# Minibinder variants against the thioesterase PaaI

The target was the acyl-coenzyme A thioesterase PaaI from Candidatus Hydrogenedentes.

Target sequence: MDLLREYFKGDKLAATLGMTIERIEPGAAVVTMPLAECHQNGLGSAHGGALFSLADFCFAVASNSHGRVAVAINCTISFHRGIRSGVLTATAREIHCGATIAAYIVEITDEQHKSIATFQGQVFRTQNTIEAVLAERKAAGQEKDPD

Starting binder sequence: GSISMTAIKTDDPNVYEFDVTYTNDDGETKDYKLILTLDPASAKKKGGKIYVNAQIQLFDADGNLLLNIPYPMKPADALKIAEDAAKDYLDLQN

Predicted complex (target, then binder):
Amino acid sequence: MDLLREYFKGDKLAATLGMTIERIEPGAAVVTMPLAECHQNGLGSAHGGALFSLADFCFAVASNSHGRVAVAINCTISFHRGIRSGVLTATAREIHCGATIAAYIVEITDEQHKSIATFQGQVFRTQNTIEAVLAERKAAGQEKDPD
Amino acid sequence: GSISMTAIKTDDPNVYEFDVTYTNDDGETKDYKLILTLDPASAKKKGGKIYVNAQIQLFDADGNLLLNIPYPMKPADALKIAEDAAKDYLDLQN
Repeated sequence: MDLLREYFKGDKLAATLGMTIERIEPGAAVVTMPLAECHQNGLGSAHGGALFSLADFCFAVASNSHGRVAVAINCTISFHRGIRSGVLTATAREIHCGATIAAYIVEITDEQHKSIATFQGQVFRTQNTIEAVLAERKAAGQEKDPD
Repeated sequence: GSISMTAIKTDDPNVYEFDVTYTNDDGETKDYKLILTLDPASAKKKGGKIYVNAQIQLFDADGNLLLNIPYPMKPADALKIAEDAAKDYLDLQN
């Protein structure tokens, strides 16, 4: 799980939006995002794009948790409740993990555990591994700026 | 469920087309089309292994695109990956 946390430090959108990985388990994840001004739509509520990004990041953490790099191939979100403030929690669970396609559900809840949004997504499980990508990042940093 | 694939000749050696029959656990069957496209000109060596850009597409009997996976793959593995992807996807849909 420490390799997965290092891997996901590379997600710049998640960092920009203030997401924190609270838990990673095989096929499961919990991510939090404190709401701030940058998440607001024109009505002052959490932007649908911010909610999608939170669910998508949690989905990415859960789907990559088995050690293979997995990439999203389709995603659907349903918005249930507006929210203006507080900390959002995304909780991902695995529906199915096949040899090549895996499917996940993510629930976004508020501090009172009320449902804010539900996300469903499927990934393609690639031939690449988290370990291999991290090794390539280390090698690329060592070769950077050869004059 | 289970999947049966029959290769269809194409005019492009980099395009692999299959008629697909999926049989669910109740014995009901549905027909699909699977297309695997490889791009040998895109070949790149990464970690001592060669990858090419590939595309896996699954269509229903009416020609609607159900699944599209554009991702680099090892050429030797691409057919197995496409078959597995079609089966995994269809198991979830049926």

All structures and effects described here were predicted, and none comes from a measurement.

## The binder's strands and helix near target Phe124 and Gln127

The takeaway for Y51W, in the binder's fifth strand, was that predicted binding improved. Tyr51 had only grazed target Gln127, whereas tryptophan packed against both Gln127 and Asn128. Its larger ring probably reached further across this loop. The variant became the parent sequence, on which further mutations were made.

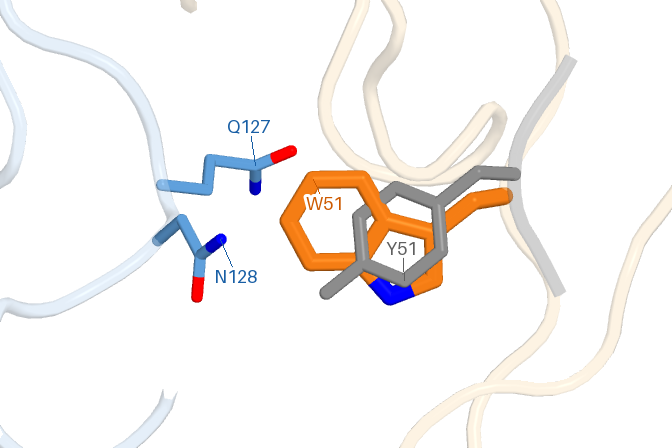
Y51W beside target Gln127 and Asn128, with the old side chain in gray, the new one in orange and target residues in blue. These views use one predicted model apiece and draw its polar contacts as dashes; the discussion ignores those that don't recur across predictions.

As a result of Y71H in the sixth strand, with I81V and L92I in the helix, predicted affinity was lost. Each position gave up a target partner: His71 no longer reached Val71, Val81 left Gln127, and Ile92 left Ala103. Binder Trp51 also slipped off Asn128, although Ile69 gained target Ile73. Thinner packing was a plausible cause, but no single mutation could be blamed. The parent sequence was kept.

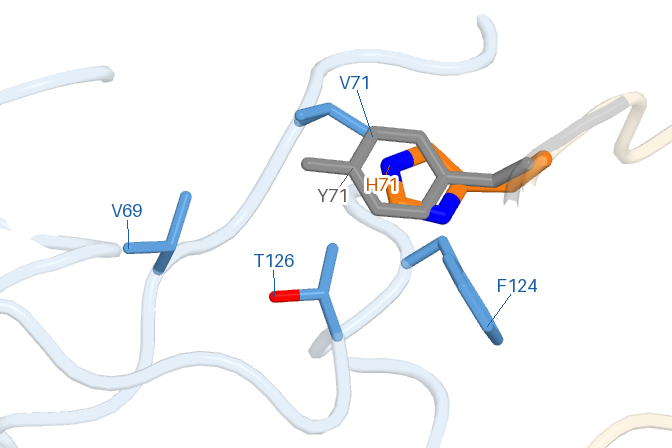
Y71H with target Val69, Val71, Phe124 and Thr126.

The bottom line on Y89F was that modelled binding was essentially unaffected. Either ring at this helix position only brushed target Ile101 and Gln122, so the tyrosine hydroxyl appeared to contribute little. Tyr89 was retained.

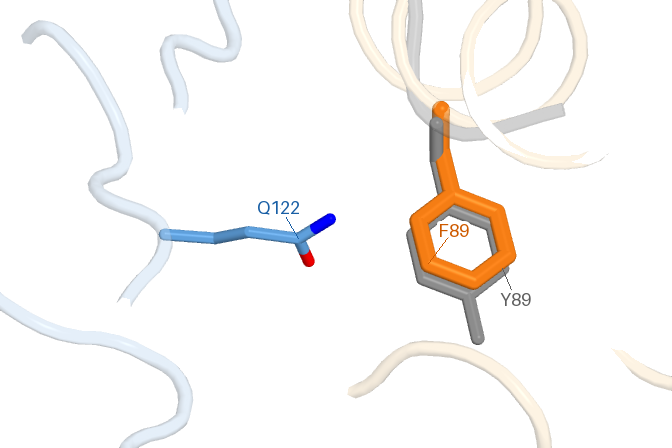
Y89F next to target Gln122.

## The helix facing the target's Gly98 to Ile101 stretch

As far as predicted binding went, the combination of K46I, A85I and Y89F was highly detrimental, and it was dropped. The variant could not be placed reliably on the target. In the parent sequence, Lys46 in the fourth strand lay at the fringe near target Asn128 and Glu136, while Ala85 sat against Thr100 and Ile101. Since Y89F alone had been neutral, one reasonable guess was that a branched isoleucine did not fit the space occupied by alanine.

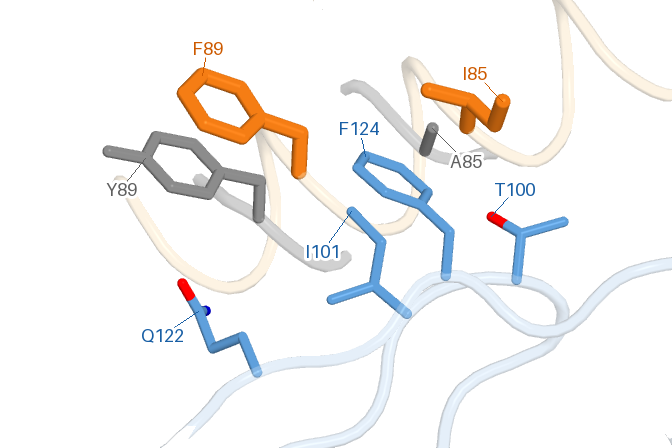
A85I and Y89F with target Thr100, Ile101, Gln122 and Phe124.

For I69V, D84N and D88R together, the takeaway was that computed binding deteriorated sharply. No trustworthy complex emerged, and the parent sequence stood. Binder Ile69 had rested on target Phe124, and Asp84 on Ala99. Asp88 had packed against Gly98 and Ile101 while hydrogen bonding to the backbone of Ala99, Thr100 and Ile101. A carboxylate suits a run of backbone NH groups, which long, positive arginine cannot satisfy in the same way. That made D88R the leading suspect, though it was not tested alone.

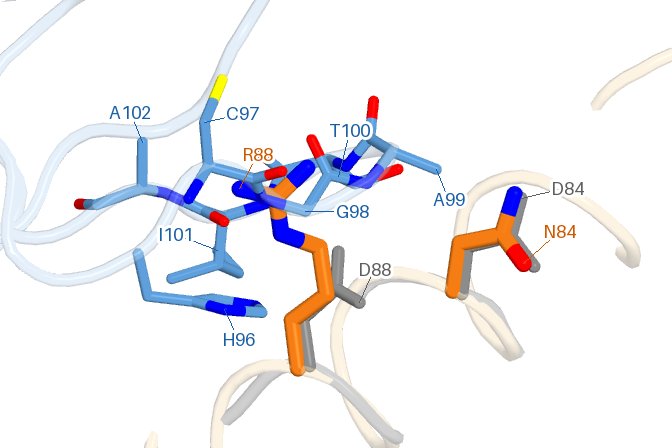
D88R and D84N laid onto the parent sequence's pose, with target residues His96 to Ala102.

## The ends of the helix and the first strand

With K74I, P75A and L92I, affinity for the target was predicted to rise, and the variant became the parent sequence. The contacts offered little explanation. Ile74, at the end of the sixth strand, kept lysine's packing and backbone hydrogen bond with target Gln127. Position 75, at the start of the helix, had no persistent partner before or after. Ile92 covered target His96 and Ala103, as leucine had. Elsewhere, binder Tyr89 settled against Gln122 and Trp51 lost Asn128.

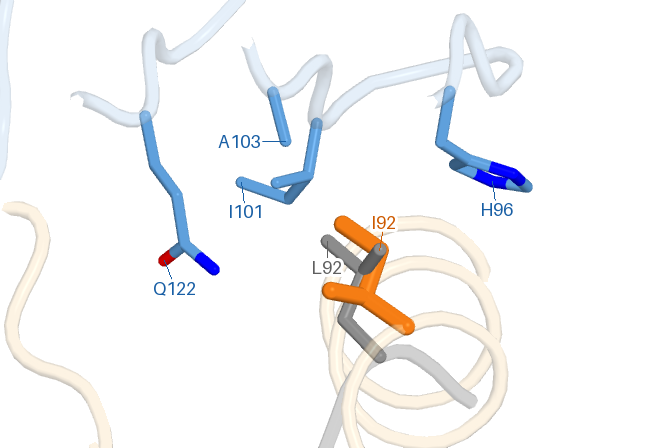
L92I among target His96, Ile101, Ala103 and Gln122.

The bottom line on A7E was no real change in predicted binding. Neither alanine nor glutamate at this first-strand position made lasting contact with the target, so the added charge presumably had nothing to act on. It was not carried forward.

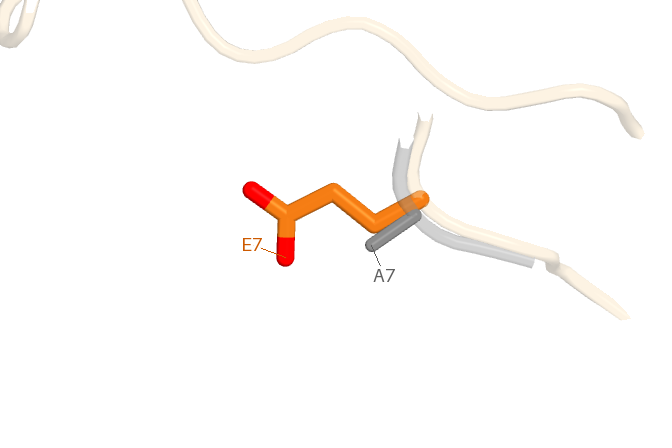
A7E, with no target residue near enough to be drawn.

## Packing around target Phe124 and His96

In terms of modelled binding, I69M with M73A and I92G was strongly detrimental, leaving no credible binding arrangement. In the parent sequence, which was kept, Ile69 lay on target Phe124, Met73 skimmed Phe124 and Gln127, and Ile92 covered His96 and Ala103. The mutations reshaped or removed nonpolar side chains in both regions at once, and glycine also tends to destabilize a helix. Any of these could have contributed.

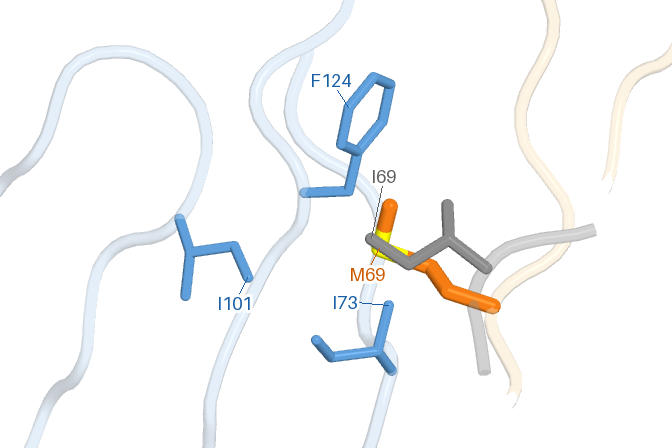
I69M with target Ile73, Ile101 and Phe124.

The takeaway for I81M was that predicted binding held steady. Methionine packed against target Phe124 and Gln127 just as isoleucine had, suggesting that either medium-sized nonpolar side chain could fill the site. Binder Trp51 regained Asn128, while Tyr89 lost its packing with Gln122. Ile81 stayed in the parent sequence.

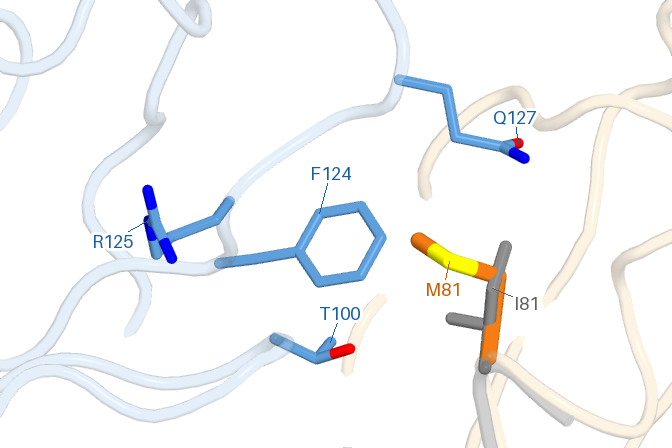
I81M with target Thr100, Phe124, Arg125 and Gln127.

As a result of K46I, I74E and I92L, computed affinity fell, and the variant was set aside. Binder Lys46 had formed a salt bridge with target Glu136, but isoleucine found no regular partner. Glu74 preserved the backbone hydrogen bond and packing with Gln127, and Leu92 still met His96 and Ala103. The missing charge pair was the most visible cause, although the other mutations could have mattered too.

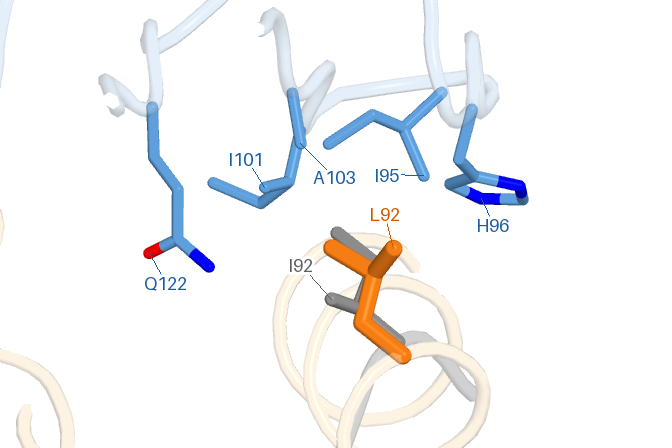
I92L with target Ile95, His96, Ile101, Ala103 and Gln122.

## The helix along target Ala99 and Thr100

The bottom line on D88V was much poorer predicted binding. Valine still touched target Ile101, but lost Gly98 and the hydrogen bonds to the backbone of Ala99, Thr100 and Ile101. The surroundings shifted as well: binder Asp84 left Ala99, and Ala85 traded packing on Thr100 for a backbone hydrogen bond. New contacts from binder Leu67 to Ile101 and from Tyr71 to the backbone of target Ala72 did not compensate. This lone mutation pointed to Asp88 as a polar anchor, and the aspartate was kept.

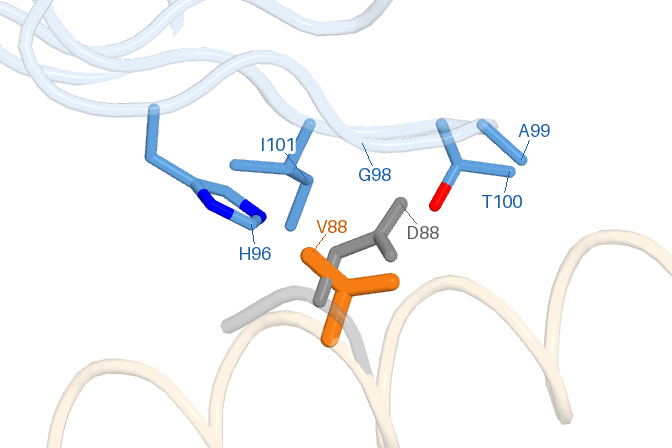
D88V with target His96, Gly98, Ala99, Thr100 and Ile101.

As far as binding the target went, N68Y with I81Y and I92H was predicted to be very detrimental. Binder position 68 lost its faint contact with target Ile73. Tyr81 retained Phe124 and Gln127, reached Thr100 and hydrogen bonded to target Arg68. His92 hydrogen bonded to His96 but left Ala103. Binder Ala85 again swapped packing on Thr100 for a backbone hydrogen bond, and Asp88 gained a bond to that residue. The bulkier, more polar rings may have disturbed the helix's fit despite the extra bonds. The parent sequence was unchanged.

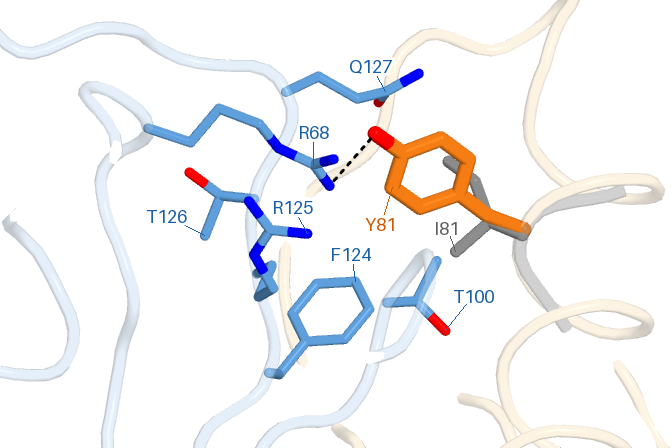
I81Y with target Arg68, Thr100 and Phe124 to Gln127.

For T6E, P70E and D84S, the takeaway was that modelled binding improved, and this variant became the parent sequence. Binder positions 6 and 70, in the first and sixth strands, had no stable target contact in either form. Asp84 had packed on target Ala99, whereas Ser84 hydrogen bonded to Thr100. A small hydroxyl may suit this loop better than a second carboxylate near Asp88, but its contribution could not be separated from that of the two glutamates.

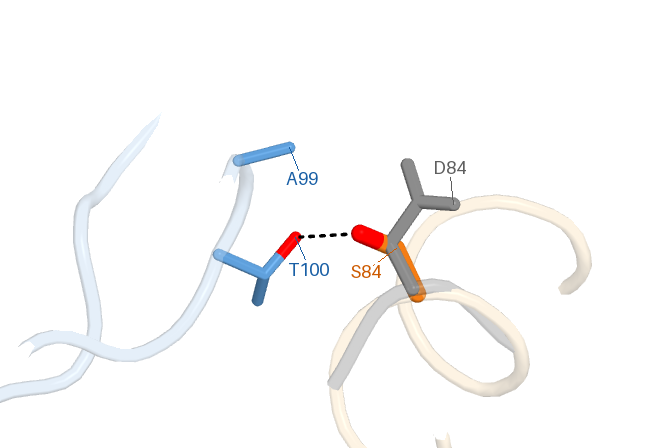
D84S beside target Ala99 and Thr100.

## The sixth strand and its neighbors

With I74K, predicted affinity was neither gained nor lost to any clear degree, so Ile74 remained. The restored lysine made the same packing contact and backbone hydrogen bond with target Gln127. A main-chain bond can survive many side-chain changes, consistent with its presence for lysine, isoleucine and glutamate alike. The result hinted that the earlier gain from K74I, P75A and L92I owed more to the latter two.

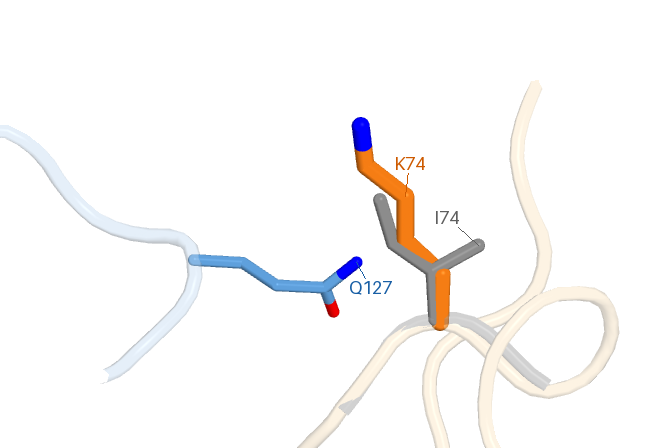
I74K next to target Gln127.

The bottom line on W51S, L67M and Y89L was poorer computed binding, and none was adopted. Serine lost the tryptophan's packing on target Gln127, and the salt bridge from binder Lys46 to Glu136 disappeared. Leu67 had grazed target Ile73, while Met67 packed on Ile101 instead. Leu89, like tyrosine, made only glancing contact with Ile101 and Gln122. Given the earlier benefit of Y51W, removal of the large ring was a likely contributor.

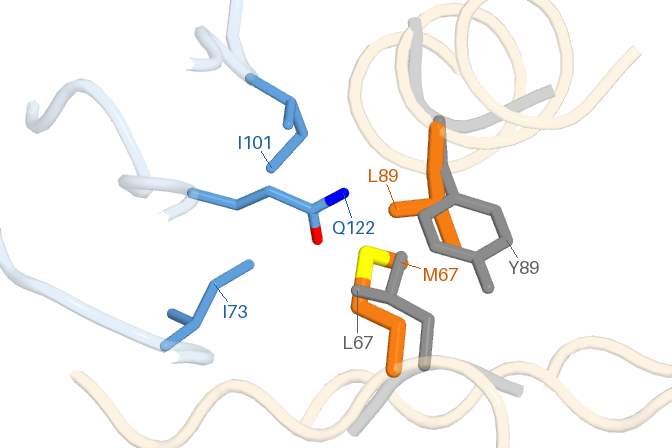
L67M and Y89L with target Ile73, Ile101 and Gln122.

For predicted binding, I69S was detrimental. Binder Ile69 had spanned target Ile73 and Phe124, but serine reached only Phe124. Binder Ile56 picked up contact with that ring without making up the loss. A small polar side chain probably left this hydrophobic patch poorly covered, and the parent sequence kept its isoleucine.

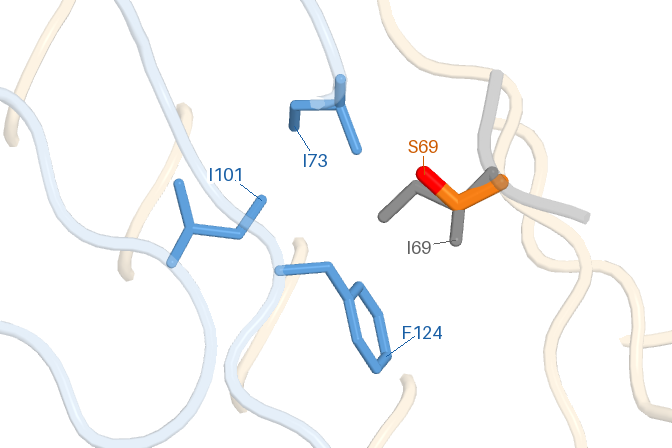
I69S with target Ile73, Ile101 and Phe124.

## The sixth strand and helix together

The takeaway for I69V, I81S and D88G was that modelled binding deteriorated greatly. Val69 held target Phe124 but lost Ile73. Ser81 gave up Phe124 and only skimmed Thr100 and Gln127. Gly88 lost the aspartate's hydrogen bonds and was left grazing Ile101. Binder Tyr71 also came off Phe124, and new packing by Ile56 and Ala85 on Phe124 and by Trp51 on Asn128 did not offset the losses. The decline fitted the single mutations at positions 69 and 88, and the variant was discarded.

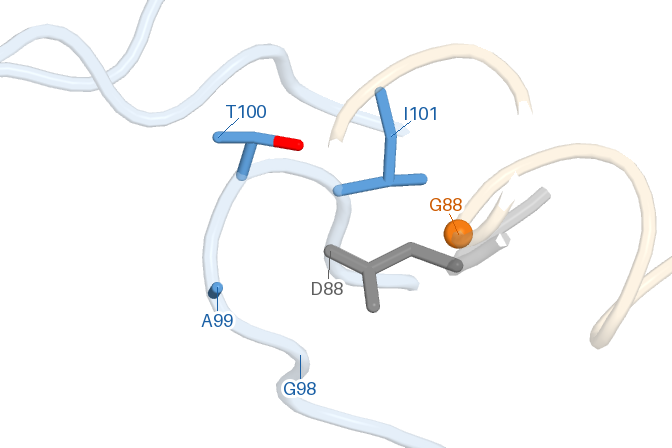
D88G with target Gly98, Ala99, Thr100 and Ile101.

## The resulting complex

The best design carried T6E, Y51W, P70E, K74I, P75A, D84S and L92I. It was predicted to bind far better than the starting binder, with a confidently modelled interface.

Final binder sequence: GSISMEAIKTDDPNVYEFDVTYTNDDGETKDYKLILTLDPASAKKKGGKIWVNAQIQLFDADGNLLLNIEYPMIAADALKIAESAAKDYLDIQN

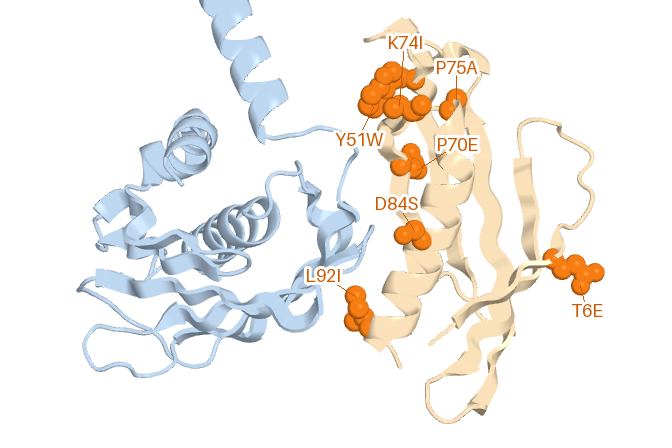
The whole final complex, with the target in pale blue, the binder in pale orange and side chains that differ from the start as orange spheres.

## What the target wants from a binder

The predictions favored an aspartate at binder position 88, bonded to the backbone of target Ala99 to Ile101. Every variant that replaced it fared much worse. Along the same helix, they favored small residues against Thr100, namely Ser84 and Ala85, and an aliphatic side chain such as Ile92 on His96, though these preferences came from combined mutations.

Around target Phe124, the models favored hydrophobic cover: Ile69 reaching to target Ile73, Tyr71 spanning target Val71 to Thr126, Met73 alongside, and isoleucine or methionine at position 81. Target Gln127 was best served by a large ring at binder position 51, with hydrogen bonds from Asp77 and the backbone of residue 74. Binder Lys46 supplied a positive partner for Glu136.

Positions 7, 74 and 89 tolerated the single mutations tried. The predictions argued against removing the Asp88 carboxylate or shrinking the nonpolar side chains around Phe124 and, less certainly, against adding bulk at position 85 or trading snug packing for extra hydrogen bonds.